# Editing a helical minibinder against a heavy metal-binding domain protein

The target was a heavy metal-binding domain-containing protein from Eubacterium ventriosum, possibly a single domain of it: MIKTTTDSVEGRPIKEYLGIVSGTDIYLVGGVFGGGLSNQENLYNNATKKAMSLLEAKAAKKGANAIVGISVNVTSPGNANNIIVVITGTAVRIKDLDDTEEDALPEL

The starting design was a 92-residue minibinder: SSLRWQLKVLLSGVDVAEKNGKISRRKAREARKFLRKALKNLPGYNLDSVYKEIMKIMGIKSMKDFVKFIREGEDKLEEAEERRRRRRRRHH

Structure prediction before any mutation:
Amino acid sequence: MIKTTTDSVEGRPIKEYLGIVSGTDIYLVGGVFGGGLSNQENLYNNATKKAMSLLEAKAAKKGANAIVGISVNVTSPGNANNIIVVITGTAVRIKDLDDTEEDALPEL
Amino acid sequence: SSLRWQLKVLLSGVDVAEKNGKISRRKAREARKFLRKALKNLPGYNLDSVYKEIMKIMGIKSMKDFVKFIREGEDKLEEAEERRRRRRRRHH
Repeated sequence: MIKTTTDSVEGRPIKEYLGIVSGTDIYLVGGVFGGGLSNQENLYNNATKKAMSLLEAKAAKKGANAIVGISVNVTSPGNANNIIVVITGTAVRIKDLDDTEEDALPEL
Repeated sequence: SSLRWQLKVLLSGVDVAEKNGKISRRKAREARKFLRKALKNLPGYNLDSVYKEIMKIMGIKSMKDFVKFIREGEDKLEEAEERRRRRRRRHH
């Protein structure tokens, strides 16, 4: 599945808009502030991967082959130790690759 | 906009919470009033301020419970939007 922050995929027009999808995850940093920057980066990366995975699963269920307009929001509404990662995107079907170009120039 | 969608997610979450008896009718009404106000004046709000206020109105103190509330709202909203999309298409 193609994922992009842009509104389109170059050379593959959007054929159908399948709706907005979002994914949300949380991580806690309060007990690990002394763990350094690499530990904080790992927690953020894991939460981002989880939120993105939820997003992809929802898009795939709708029959999407791409997600466009991806936006990542990070916020801490309670206290600085609880970080919420929210990812949104638009599930779409983009034009399938045309067999004509591949058939015309088969590569070995 | 991302904020507009997330406000709709929260509105759907309030509906789920009220239907399931997790909040009173009074708290649900207060939450919807705030969320609809934010929808009308998007530049005056950001996601952090919206989340803080909704947690306060809803009485949600645990971040795990708040993320569960958000995810239930996401699922409800996405289901409702899918039904609207399918209804439009069946006339073709």

The site lay across the target's strands, where hydrophobic Ile20, Ile26, Ile84 and Val86 mixed with polar Ser22, Thr24, Asn73 and Thr75. It was flanked by a loop carrying Pro77 to Asn79 and a helix carrying Lys58 and Lys62. The binder met it with helices 1, 3 and 4.

All structures and effects described here were computed, and real binding may differ. Each variant was built on and compared with the best design so far, the baseline.

## Tryptophan in place of Lys52, asparagine in place of Arg89

Binder Lys52, in helix 3, rested against target Pro77, while Arg89, in helix 4, paired with target Glu16. Together the edits left predicted binding about the same and were not kept. The tryptophan reached target Gly78 as well as Pro77, but the asparagine found no steady partner, so a gain may have offset a loss.

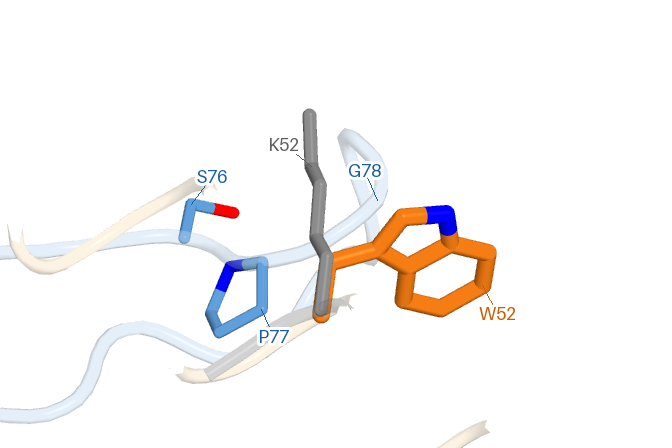
Tryptophan (orange) in place of Lys52 (gray), with target Ser76, Pro77 and Gly78 (blue). Here and below, any dashes link polar atoms that lie close in one sampled model; the text counts only contacts that most of the models share.

## Threonine in place of Asp48

Binder Asp48, in helix 3, hydrogen-bonded to target Thr75. The edit was predicted to improve binding and joined the baseline. Threonine made the same bond, so the contacts did not explain the gain, though a neutral side chain may be easier to shield from water.

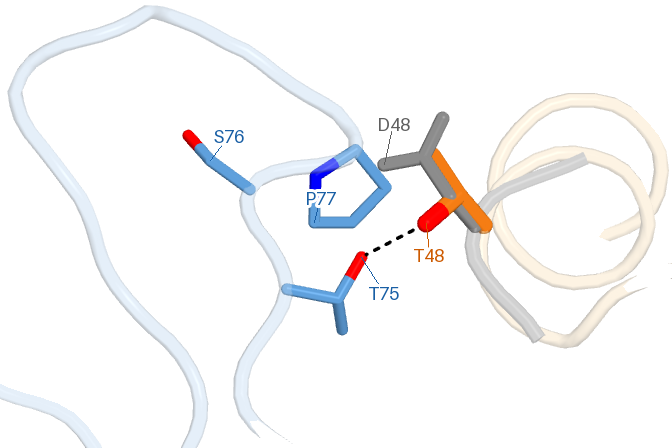
Threonine in place of Asp48, with target Thr75, Ser76 and Pro77.

## Leucine in place of Phe66, tryptophan in place of Glu74

In binder helix 4, Phe66 touched target Ile84. Binder Glu74 lay over target Gly23, hydrogen-bonded to Ser22 and Thr24, and formed a salt bridge with Lys58. The calculation strongly disfavored this variant. It gave no reliable placement of the binder, and the effects of the two edits could not be separated.

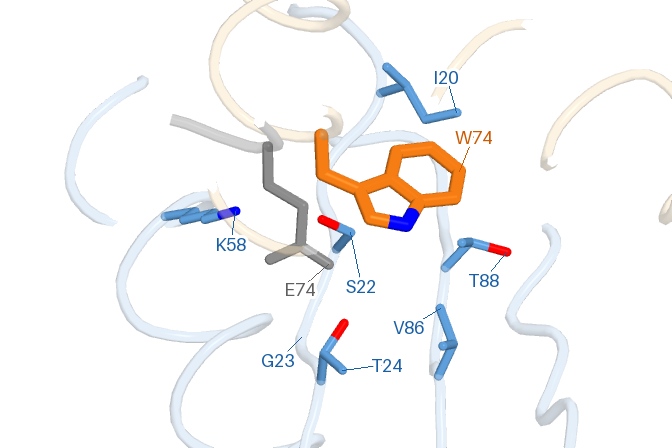
Tryptophan in place of Glu74, with target residues including Ser22, Thr24 and Lys58.

## Tyrosine in place of Glu74

Here binder Glu74, the partner of target Ser22, Thr24 and Lys58, was changed alone. The edit was predicted to destabilize the complex severely, and the binding geometry became uncertain. A bulky ring probably could not reproduce the carboxylate's hydrogen bonds so close to the strand.

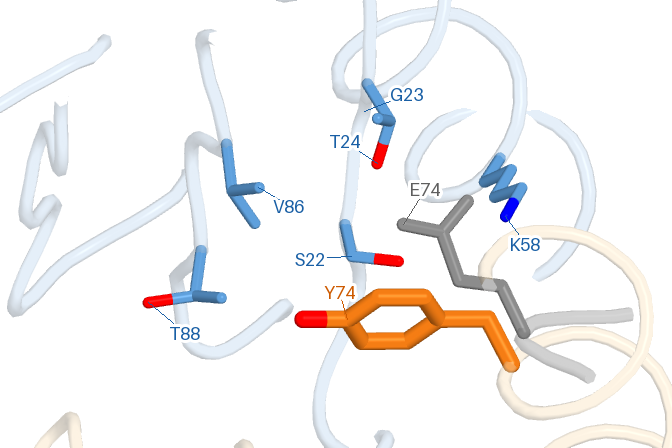
Tyrosine in place of Glu74, with target residues including Ser22, Gly23 and Thr24.

## Lysine in place of Glu78

Binder Glu78, one turn along helix 4, bonded to the backbone of target Ser22 and paired with Lys58. Lysine was predicted to impair binding greatly. No dependable arrangement emerged, plausibly because target Lys58 and Lys62 repelled the new positive charge.

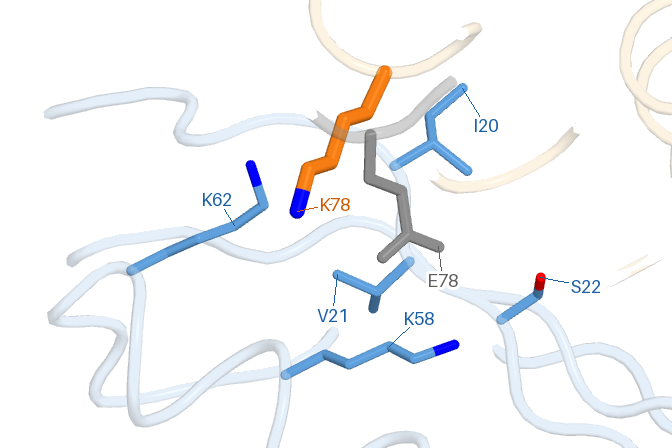
Lysine in place of Glu78, with target residues including Ser22, Lys58 and Lys62.

## Aspartate in place of Glu82

Binder Glu82, also in helix 4, formed a salt bridge with target Lys62. The calculation was essentially indifferent to the edit, and the baseline stood. Aspartate kept the bridge, suggesting that reach mattered little here.

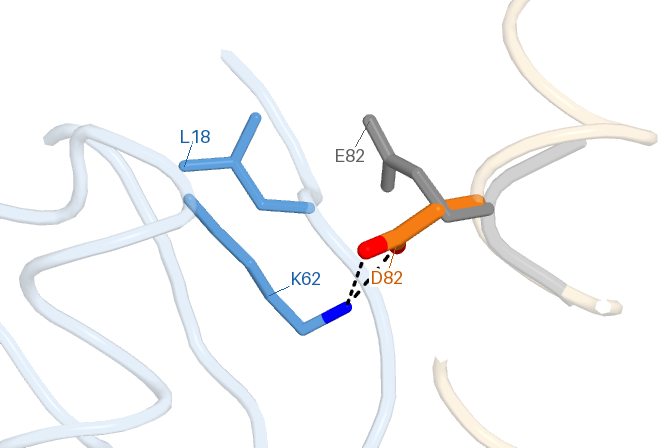
Aspartate in place of Glu82, with target Leu18 and Lys62.

## Tyrosine in place of Trp5, alanine in place of Glu78

Binder Trp5, in helix 1, lay against target Ile20 and hydrogen-bonded to Ser22, while binder Glu78 engaged target Ser22 and Lys58. The pair was predicted to stabilize the complex, and both edits were carried forward.

Tyrosine touched target Ile20 and Ser22 and bonded to the Ile20 backbone, whereas alanine only grazed Lys58 and Lys62. Binder Arg71 gained contact with target Leu54, but the links from binder Ser2 to target Asn73 and from binder Glu74 to target Lys58 disappeared. The acid at position 78 thus seemed dispensable, although neither edit could be credited from this variant alone.

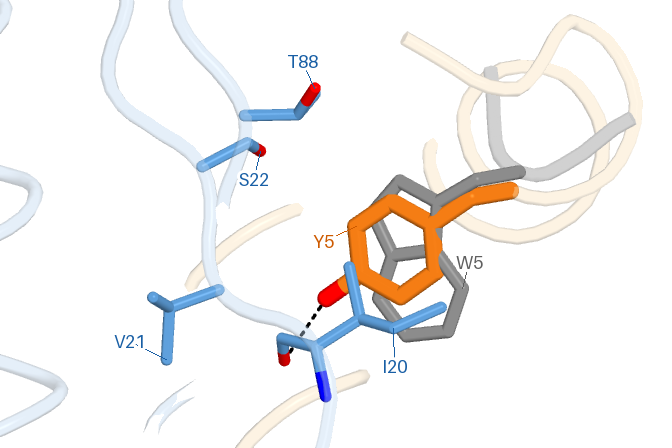
Tyrosine in place of Trp5, with target Ile20, Val21, Ser22 and Thr88.

## Tryptophan in place of Tyr5

This edit reverted binder Tyr5, which bonded to the backbone of target Ile20, while retaining binder Ala78. It was predicted to impair binding. Tryptophan still touched target Ile20 but bonded to Ser22 instead, and binder Leu47 lost target Asn73. Tyrosine was therefore preferred in its own right, perhaps because its hydroxyl satisfied an exposed backbone group.

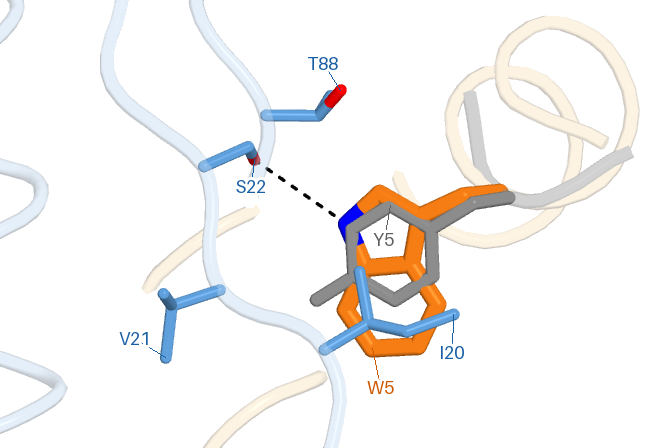
Tryptophan in place of Tyr5, with target Ile20, Val21, Ser22 and Thr88.

## Tryptophan in place of Tyr5, leucine in place of Met63

The same reversion beside target Ile20 was combined with an edit to binder Met63, in helix 4, which touched target Ile26, Pro77, Asn82 and Ile84. The variant was disfavored by the calculation. The Ile20 backbone bond was again lost, and leucine met target Pro77, Gly78 and Asn82 but neither isoleucine. Since the reversion could explain the decline, leucine's own effect remained unclear.

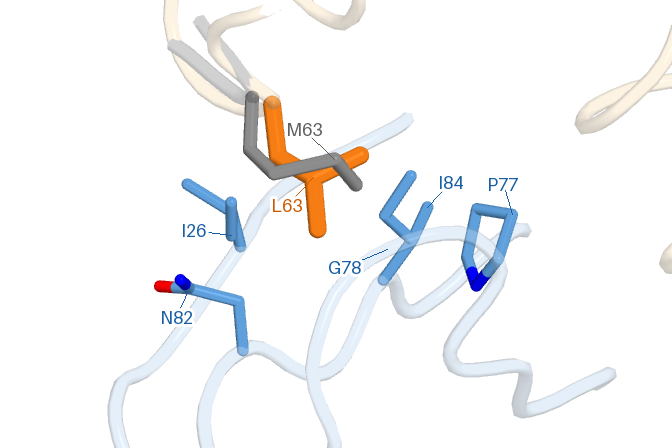
Leucine in place of Met63, with target Ile26, Pro77, Gly78, Asn82 and Ile84.

## Leucine in place of Ser2

Binder Ser2, at the start of helix 1, only brushed target Thr88. Leucine was predicted to destabilize the complex markedly. It settled against target Asn73, which binder Leu47 no longer touched, while binder Glu74 regained target Lys58. Crowding a polar residue may have been costly, but the contacts hardly explained so large a drop.

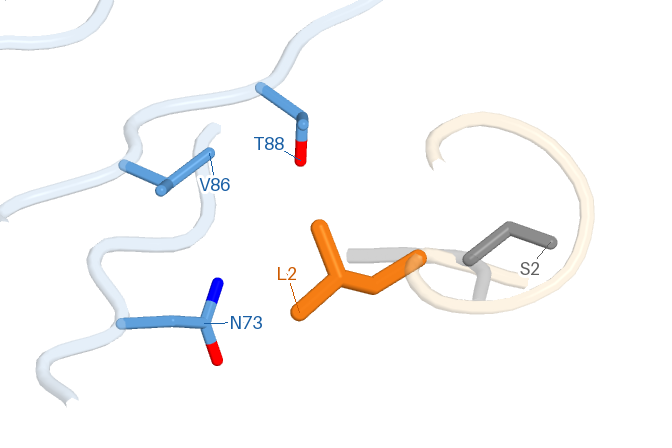
Leucine in place of Ser2, with target Asn73, Val86 and Thr88.

## Tyrosine in place of Ser1

Ser1, at the binder's amino terminus, had no persistent contact with the target. The calculation disfavored tyrosine there. The ring found no partner either, so the interface offered no explanation.

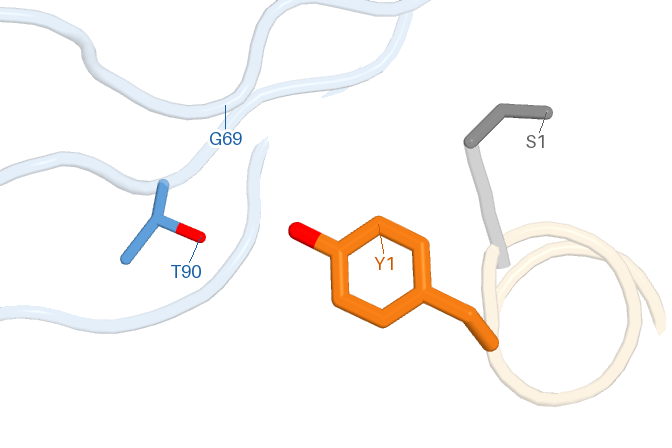
Tyrosine in place of Ser1, with the old binder superposed on the new pose and target Gly69 and Thr90 drawn.

## Tyrosine in place of Gln6

Binder Gln6, in helix 1, leaned on target Val86. The edit was predicted to impair binding. Tyrosine touched target Val86 and Thr88 and bonded to Asn73, but its neighbors paid for this. Binder Tyr5 traded its bond to the target Ile20 backbone for one to Ser22, and binder Leu47 and Tyr51 lost target Asn73 and Val86, respectively. The ring probably displaced better contacts than it made.

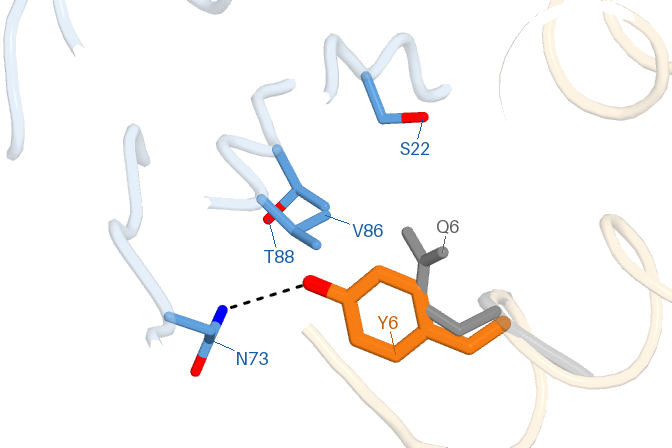
Tyrosine in place of Gln6, with target Ser22, Asn73, Val86 and Thr88.

## Alanine in place of Leu47, valine in place of Glu74

Binder Leu47, in helix 3, touched target Asn73 and Val86, and binder Glu74 still bonded to target Ser22 and Thr24. The pair was heavily disfavored by the calculation, leaving no trustworthy pose. Valine's inability to make those bonds was a likely cause, though trimming the leucine may have contributed.

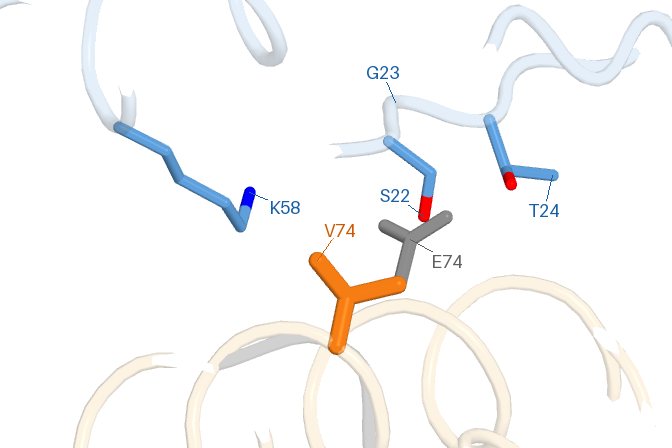
Valine in place of Glu74, superposed on the earlier design's pose, with target Ser22, Gly23, Thr24 and Lys58.

## Leucine in place of Gln6

This edit put a hydrophobic side chain of similar size where binder Gln6 met target Val86. Predicted binding was about unchanged, and glutamine stayed. Leucine touched target Val86 and Thr88, and neighboring helix 1 residues gained contacts, but binder Leu47 lost target Asn73. The position seemed more sensitive to bulk than to polarity.

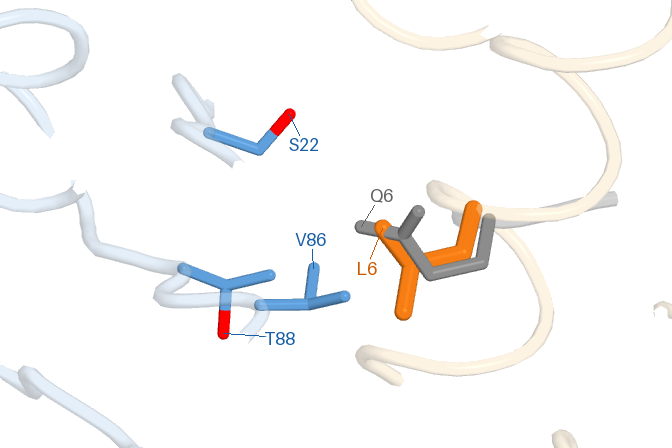
Leucine in place of Gln6, with target Ser22, Val86 and Thr88.

## Aspartate in place of Met63

Binder Met63 sat among target Ile26, Pro77, Asn82 and Ile84, where the strands met the loop. Aspartate was predicted to improve binding and entered the baseline. It touched target Gly78 and hydrogen-bonded to Asn82 and the backbone of Asn79. Binder Met55 also reached target Gly78, while binder Tyr51 lost target Ile84. Polar bonds around the loop apparently outweighed the hydrophobic contact given up.

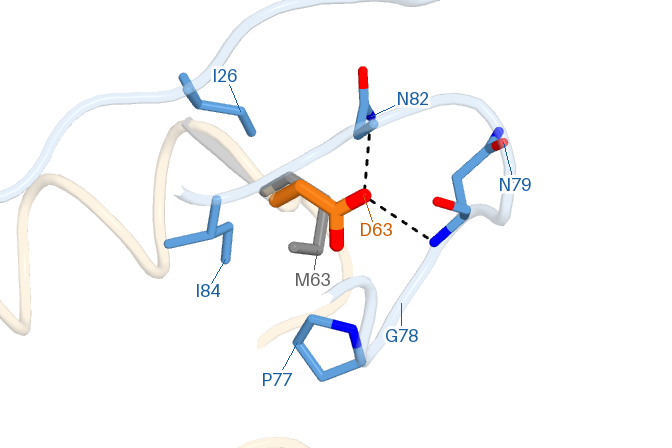
Aspartate in place of Met63, with target residues including Gly78, Asn79 and Asn82.

## Lysine in place of Val67, tryptophan in place of Glu81

In helix 4, binder Val67 nestled against target Thr24, Ile26 and Ile84, and binder Glu81 paired with target Lys62. The variant was predicted to destabilize the complex greatly and could not be placed with confidence. Burying a charge among isoleucines was a plausible cause, but the loss of the salt bridge could not be excluded.

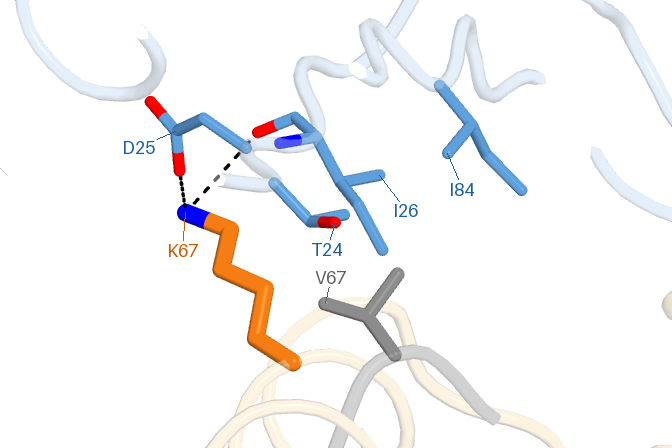
Lysine in place of Val67, with target Thr24, Asp25, Ile26 and Ile84.

## Threonine in place of Glu74

This edit put a short polar side chain where binder Glu74 bridged target Ser22 and Thr24. It was predicted to impair binding severely, with no well-defined complex. Threonine probably lacked the reach and the paired acceptor oxygens of glutamate.

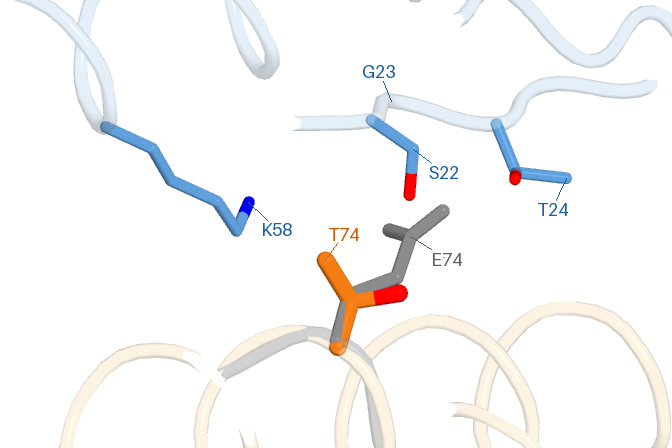
Threonine in place of Glu74, superposed on the earlier design's pose, with target Ser22, Gly23, Thr24 and Lys58.

## The design with Tyr5, Thr48, Asp63 and Ala78

The best design carried these four edits. It had a confidently modelled interface and was strongly favored over the start by the calculation.

Its sequence was: SSLRYQLKVLLSGVDVAEKNGKISRRKAREARKFLRKALKNLPGYNLTSVYKEIMKIMGIKSDKDFVKFIREGEDKLAEAEERRRRRRRRHH

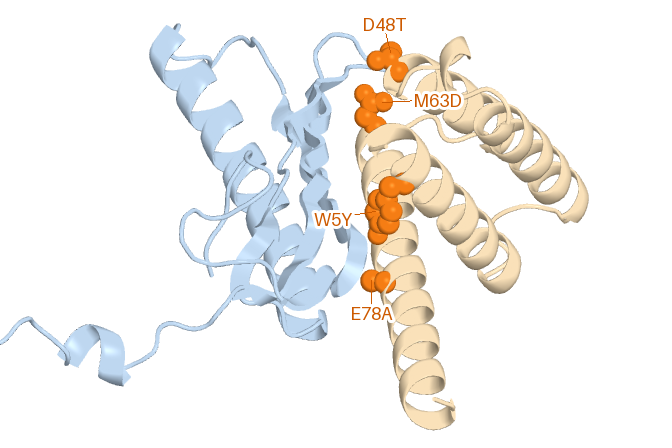
The final complex, with the target pale blue, the binder pale orange and side chains that differ from the start as orange spheres.

Against this target, the predictions most consistently favored glutamate at binder position 74, bonding to target Ser22 and Thr24; every variant without it fared far worse. They also favored tyrosine at 5 for the target Ile20 backbone, threonine at 48 for target Thr75, and aspartate at 63 for target Asn79 and Asn82. Binder Leu47, Tyr51, Met55, Phe66, Val67 and Ile70 supplied hydrophobic cover, and Arg71, Asp75 and Glu81 supplied complementary charges, though none of these was tested alone.

The predictions argued against lysine at binder position 78, leucine at 2 and tyrosine at 1 or 6, and less certainly against a charge at 67. Overall, they favored well-placed hydrogen bonds around a hydrophobic center over added bulk.